User: The target is the ribonuclease VapC from an Actinomycetes bacterium: MIIYCDSSVLLKRVLDEAGAAEFRSQFQGFIDGGTALATSALGELEVSRVCRRHFGDEGLEDARAALEDIAIMAVSDAILRNAADIPHRHLRSADAIHVASAFTLRADLVLTEDRQMRTACEELGLPVG

The starting nanobody, numbered sequentially along its chain, is: EVQLQASGGGLVQAGGSLRLSCAASGRTSKIGVIAWFRQAPGKEREFVTAIVWINGSTSYTDSVKGRFTISRDNAKNTVYLEMNSLKPEDTAVYYCATGRYFDYERLSDESFYDYWGQGTQVTVSS

Modelled complex:
Amino acid sequence: MIIYCDSSVLLKRVLDEAGAAEFRSQFQGFIDGGTALATSALGELEVSRVCRRHFGDEGLEDARAALEDIAIMAVSDAILRNAADIPHRHLRSADAIHVASAFTLRADLVLTEDRQMRTACEELGLPVG
Amino acid sequence: EVQLQASGGGLVQAGGSLRLSCAASGRTSKIGVIAWFRQAPGKEREFVTAIVWINGSTSYTDSVKGRFTISRDNAKNTVYLEMNSLKPEDTAVYYCATGRYFDYERLSDESFYDYWGQGTQVTVSS
Repeated sequence: MIIYCDSSVLLKRVLDEAGAAEFRSQFQGFIDGGTALATSALGELEVSRVCRRHFGDEGLEDARAALEDIAIMAVSDAILRNAADIPHRHLRSADAIHVASAFTLRADLVLTEDRQMRTACEELGLPVG
Repeated sequence: EVQLQASGGGLVQAGGSLRLSCAASGRTSKIGVIAWFRQAPGKEREFVTAIVWINGSTSYTDSVKGRFTISRDNAKNTVYLEMNSLKPEDTAVYYCATGRYFDYERLSDESFYDYWGQGTQVTVSS
């Protein structure tokens, strides 16, 4: 089972947001069960930028913690072209890159709370959680 | 961060078989892809095969398709290269390499790999 995570989902591992404790318990269950977890290089960038904004220079450690045990897919020219071709008219570029990355990975599940990304995934036959 | 140890090389007659191993140690959670490259005397290093760690997707250079098989053992953080029907042209030093990211379009690109193991010599005699 391969799960693609967007940056907002990964950030729940290190930020005090509503539901974070429940999410961390669930996420640890995936890791303990040997579930393969991935994001894109865009997701890594987004996690790193949010952690630096939130925690300052110490945020590098929080970003590392958020990305622990997460495989990172490069953002290739093909992913960018596929992202541009997603028919969902309201999908922003960053979200399109995530959706295209998850599709290219052949993810069995996409974890995101973004409504536009969830709709785009469903249209492509990518299950959302 | 990641260290790679390649082993299993040796001398074999044409038509024979060898199994190479690439054992990873250190921060192995940072492995995105592991590849084998080879360099024959007087030639440039060339791509042989790669495996994407997360899903086991593989790629092979044309000259080894059907003869070589790459596989992984997640529990041992080890990649194997099963080499069958070996030819004298397969004679080379074989290197394993790893990258933090994986990119299906750049598996054959040497510059994409951050960490390289020491080579292991494969010699195929006629």

Advisor: All structures and binding effects here come from computer prediction, not laboratory measurement.

User: Imagine the nanobody with S29R, I54Y and F112R. How does its affinity compare?

Advisor: Predicted affinity is far lower, with no reliable pose. Originally, I54 in CDR2 rests on target A36, A38 and A71, F112 in CDR3 on target A74, and S29 in CDR1 grazes target E68 and D69. Any of the mutations could be responsible. The starting sequence remains the working design.

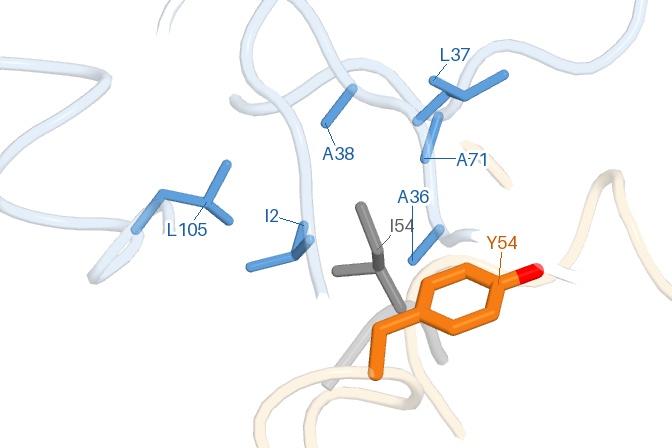
I54Y near target A36, A38 and A71, with the old side chain gray, the new orange and target residues blue. Dashes in these pictures mark polar contacts in a single prediction; only those that persist from model to model count as bonds in the text.

User: My colleague thinks I54L, R100Y and Y104S weaken binding. Is that true?

Advisor: No, predicted binding is comparable, so the working design stays. L54 reaches target I2 and L105, while S104 gives up target M73 and T104, and binder Y101 loses its hydrogen bond to target E44. New bonds from CDR1 to target L37 and D69 may compensate.

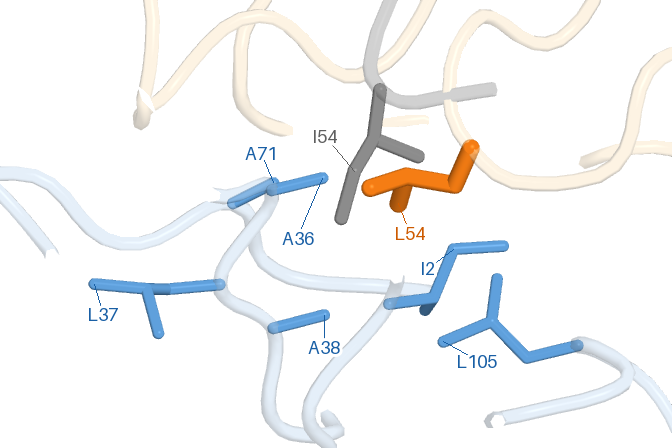
I54L near target I2, A36 and L105.

User: Would you expect I54D, Y101W and E105K to help?

Advisor: No, they should greatly hinder engagement, and no dependable pose emerges. Aspartate brings charge to a nonpolar patch, and tryptophan lacks the hydroxyl Y101 offers target E44. Either might matter more than binder E105, which only brushes the target.

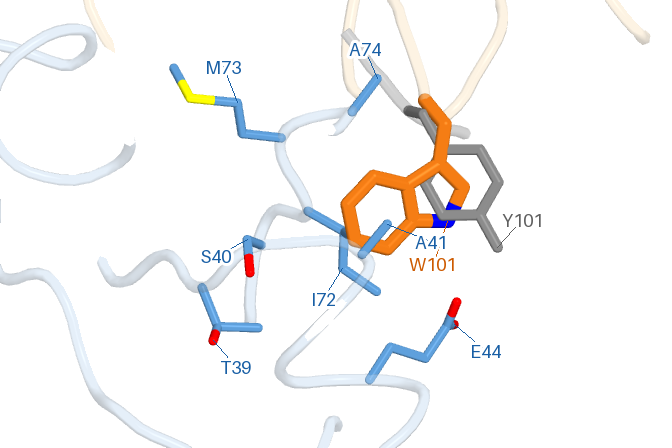
Y101W, overlaid on the earlier pose, near target E44 and I72.

User: Which binds more tightly, the working design or a variant with S29I, Y101W, D103S and E105I?

Advisor: The working design is predicted to, by far. The variant finds no convincing pose. It again replaces Y101, and also D103, which lies against target A74, so the cause is unresolved.

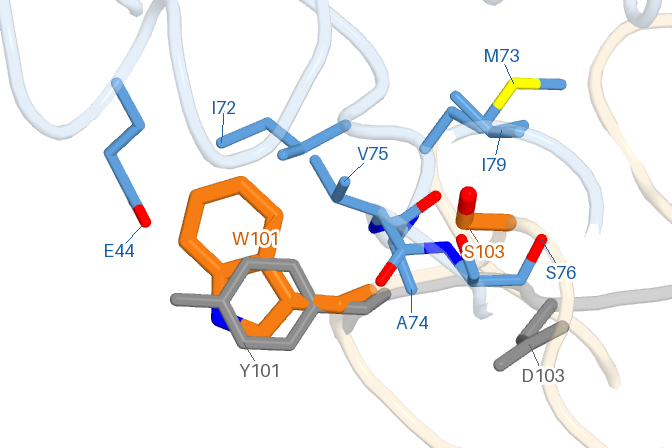
Y101W and D103S, overlaid on the earlier pose, near target E44, I72 and A74.

User: Do S29T, D103N and Y104H disrupt association?

Advisor: Yes, predicted association weakens. T29 settles against target D69 and N103 keeps target A74, but H104 loses target M73 and T104. A smaller, more polar ring may cover them poorly, though serine there was tolerated in another combination.

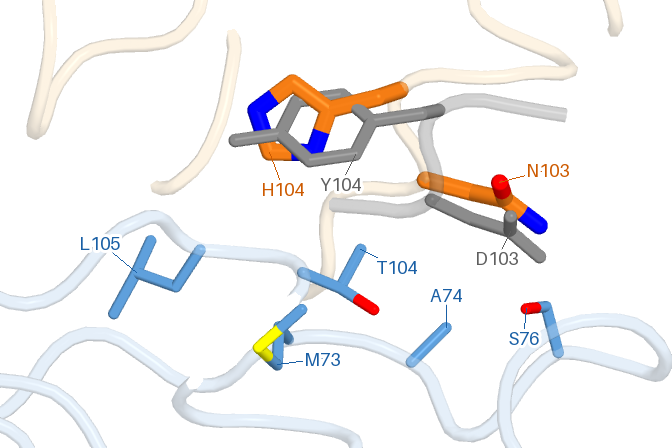
Y104H and D103N near target M73, A74 and T104.

User: Suppose we make I54M, Y101N, F102P and Y104F. What happens to affinity?

Advisor: It is predicted to fall sharply, leaving no trustworthy pose. Binder F102 normally pairs its backbone with target I72 and A74 and nestles against target M73 and L105. Proline lacks both the backbone NH and the aromatic ring, making it a plausible culprit alongside the loss of Y101.

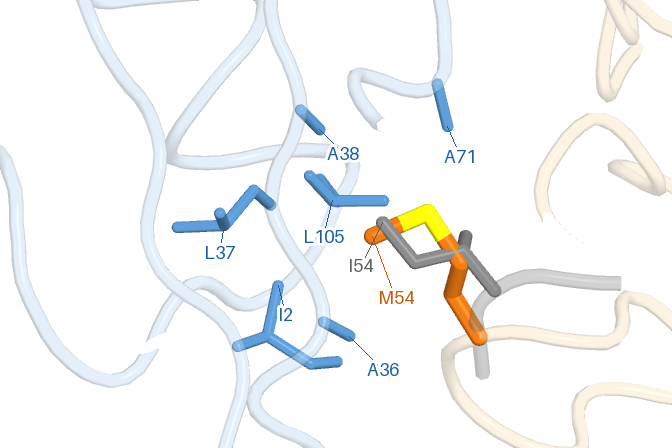
I54M near target A36, A38 and A71.

User: Is my colleague right that V33A, I54Y and S57V bind more poorly?

Advisor: No, this variant is predicted to bind more strongly and becomes the working design. Y54 retains isoleucine's contacts, adds target I2 and L105, and hydrogen bonds to the target L37 backbone. Binder S29 also bonds to L37, and binder R27 gains a salt bridge to target D69. Neither A33 nor V57 makes steady contact, but they could act indirectly. Since I54Y also appeared in a much weaker variant, context evidently matters.

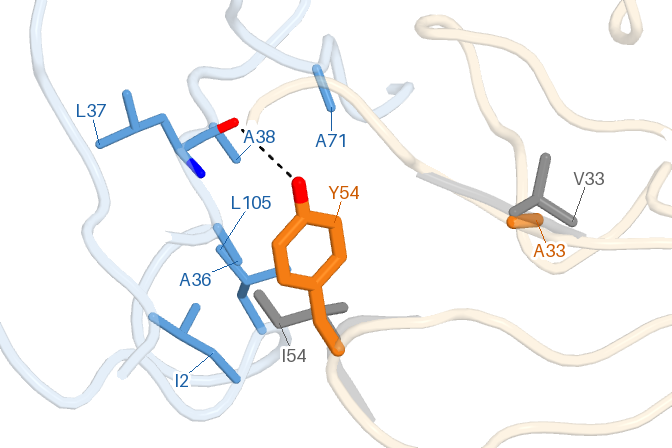
I54Y and V33A, with the old binder overlaid on the new pose, near target I2, L37 and L105.

User: Should Y54F, Y101F and D103G help engagement?

Advisor: No, they are expected to hinder it severely, and the pose becomes uncertain. The phenylalanines remove hydroxyls suited to bonding with target L37 and E44, while glycine may loosen CDR3.

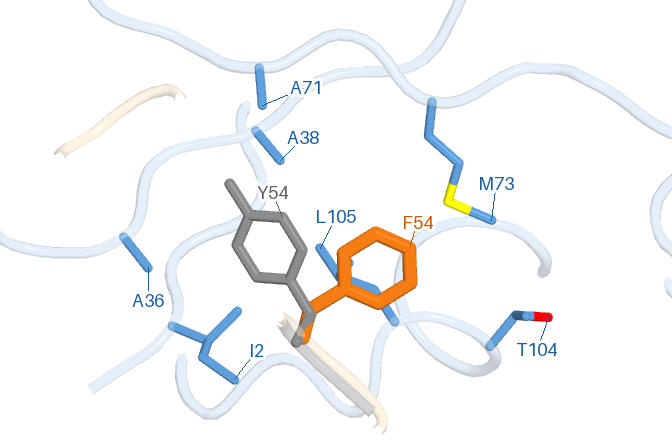
Y54F, overlaid on the earlier pose, near target I2, A36 and L105.

User: Compare G32P, R100P and D103N with the working design. Which binds more tightly?

Advisor: The working design, by a wide predicted margin. Binder R100 hydrogen bonds to the backbone of target L67, I70 and I72. Proline cannot donate such bonds, and prolines may distort both loops, which could explain why no credible pose appears.

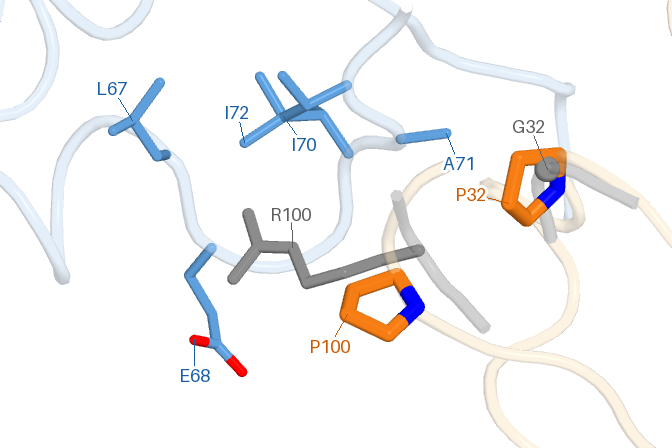
R100P and G32P, overlaid on the earlier pose, near target L67, I70 and I72.

User: Do T28S, K30V and R100M disrupt association?

Advisor: Yes, severely in the prediction. M100 keeps the backbone bond with target I72 but loses those to L67 and I70. V30 abandons lysine's contacts with target D69 and I70, and binder R27 loses D69. CDR1 seems to lose much of its hold.

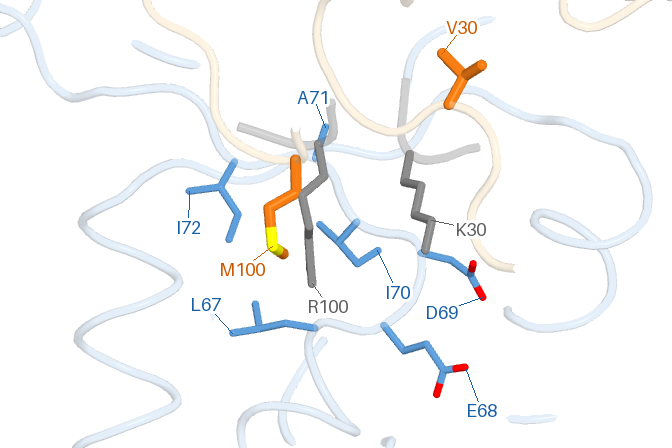
R100M and K30V near target L67, D69 and I70.

User: Picture a version with Y54M, R100E, F102L and D103E. How does its affinity compare?

Advisor: It is predicted to be much lower. M54 retains only target A36 and A38, and L102 keeps its backbone bonds but no longer packs against target A71 and I72. E100 loses arginine's bonds and brings negative charge near target E68 and D69. These losses probably outweigh E103 reaching target S76.

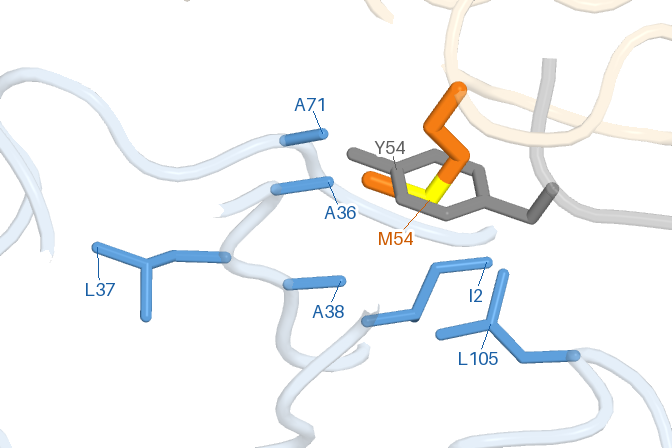
Y54M near target A36 and A38.

User: My colleague expects K30M, W53Y, R100L and Y104Q to bind more poorly. Do they?

Advisor: Yes, the prediction agrees. M30 preserves lysine's contacts, and position 53 hardly participates. The likelier costs are L100 losing the bonds to target L67 and I70, and Q104 leaving target M73.

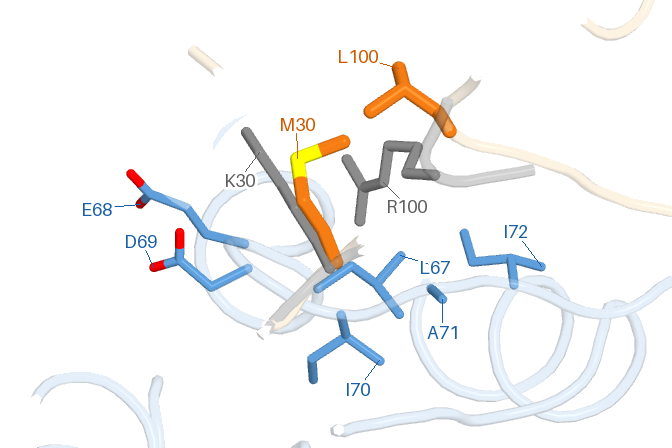
R100L and K30M near target L67, D69 and I70.

User: Would S29R, R100L and D103E help?

Advisor: No, they should hinder engagement. R29 trades target L37 for target I31, and L100 only skims target I72. Binder K30 takes over the bonds to target L67 and I70, apparently without making up for the losses, which include binder R27's bridge to target D69.

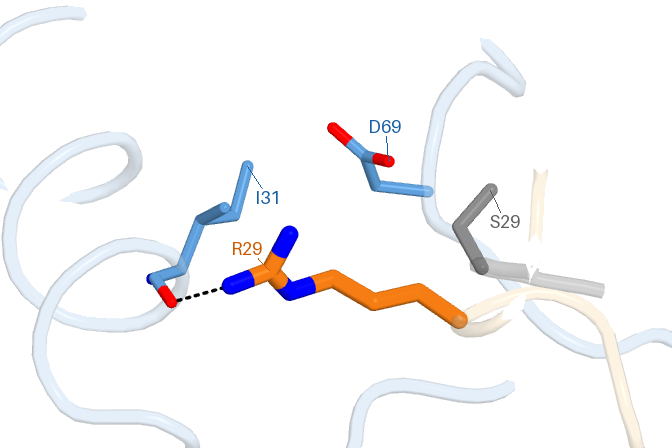
S29R, with the old binder overlaid on the new pose, near target I31 and D69.

User: Which holds tighter, the working design or one with S29K, I31P and D103G?

Advisor: The working design is strongly favored, and the variant has no reliable predicted pose. Small S29 fits between target L37 and D69, where lysine may be cramped. Proline could also bend CDR1, and glycine relax CDR3.

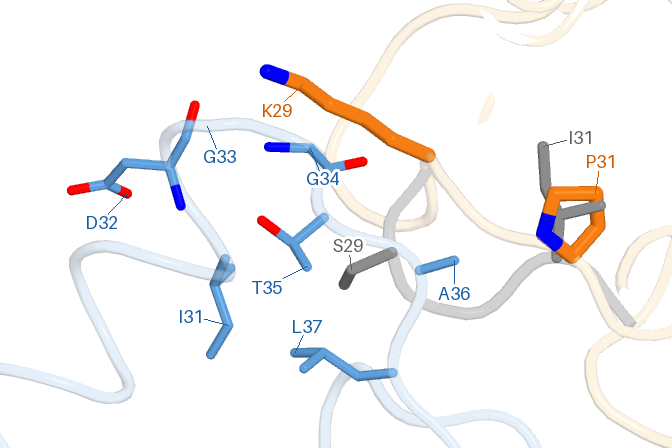
S29K and I31P, overlaid on the earlier pose, near target I31, A36 and L37.

User: Do K30G, Y54I and D114S disrupt association?

Advisor: No, predicted association improves, and this becomes the working design. G30 replaces lysine's packing with a backbone bond to target D69, and binder S29 leaves target L37 to bond with D69's side chain. The restored I54 touches target I2, A36 and L105, while S114 makes no steady contact. A closer fit of CDR1 around D69 may explain the gain.

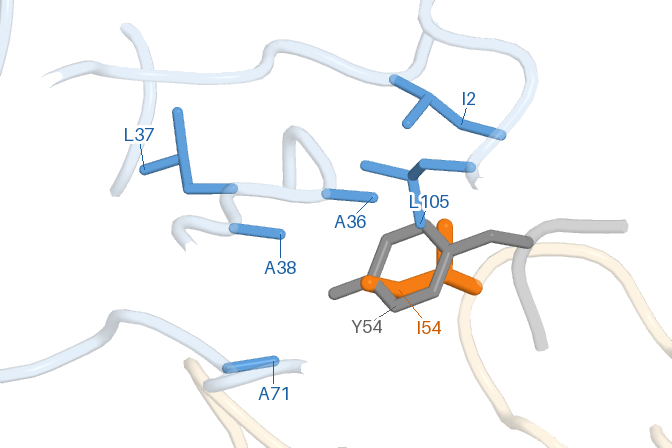
Y54I near target I2, A36 and L105.

User: Imagine adding S29D, I31V, F102L and Y104N. How does affinity change?

Advisor: Predicted affinity drops steeply, and the pose shifts. D29 leaves target D69, plausibly through charge repulsion, and binder R27 loses target E68. L102 stops packing on target I72 and L105, and N104 loses target M73 and T104. A new salt bridge from binder R100 to target E44 does not appear to compensate.

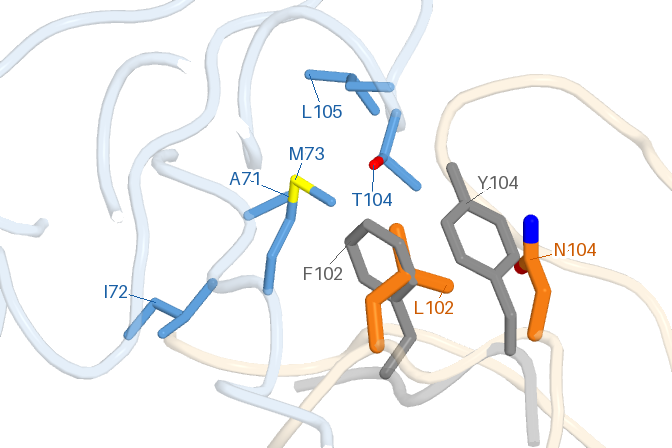
F102L and Y104N near target I72, M73 and L105.

User: My colleague thinks I31L, I54S, F102W and Y104F weaken binding. Is that so?

Advisor: No, predicted binding strengthens, making this the working design. W102 keeps its backbone bonds and packing and adds target A71, while F104 extends from target M73 and T104 to L105. S54 touches only target I2, and L31 still just grazes target A71. The aromatic pair probably covers this nonpolar patch better, though no mutation is tested alone.

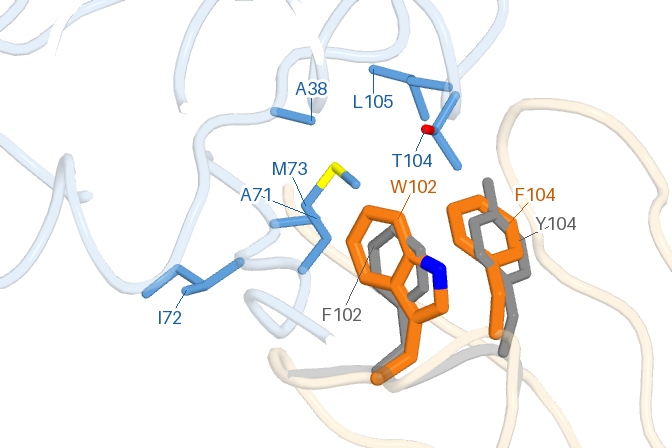
F102W and Y104F near target A71, M73 and L105.

User: Which design is best overall?

Advisor: This one, carrying K30G, I31L, V33A, I54S, S57V, F102W, Y104F and D114S, has a confidently modelled interface and is predicted to bind far better than the start: EVQLQASGGGLVQAGGSLRLSCAASGRTSGLGAIAWFRQAPGKEREFVTAIVWSNGVTSYTDSVKGRFTISRDNAKNTVYLEMNSLKPEDTAVYYCATGRYWDFERLSDESFYSYWGQGTQVTVSS

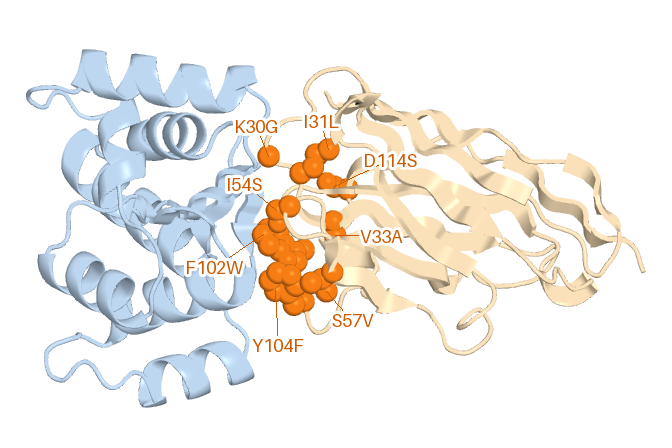
The final complex, with the target pale blue, the binder pale orange and changed side chains as orange spheres.

User: What does this target want from a binder?

Advisor: The predictions favor a CDR3 whose backbone pairs with target I72 and A74, with a large aromatic at binder position 102 and an aromatic at 104 covering target M73 and L105. They favor keeping binder R100 for the target L67 and I70 backbone, Y101 for target E44, and D103 against target A74. Every variant replacing Y101 or D103 fares worse, though always with other mutations present.

In CDR1, they favor R27 facing acidic target E68 and D69, with small S29 and G30 bonding to D69. Binder position 54, near target I2, is more permissive, accepting isoleucine, leucine, tyrosine or serine in suitable contexts.

Since mutations always come in groups, the cautions are inferences: avoid prolines in the contacting loops, acidic residues at binder positions 29, 54 and 100, bulky residues at 29, and a smaller side chain at 102.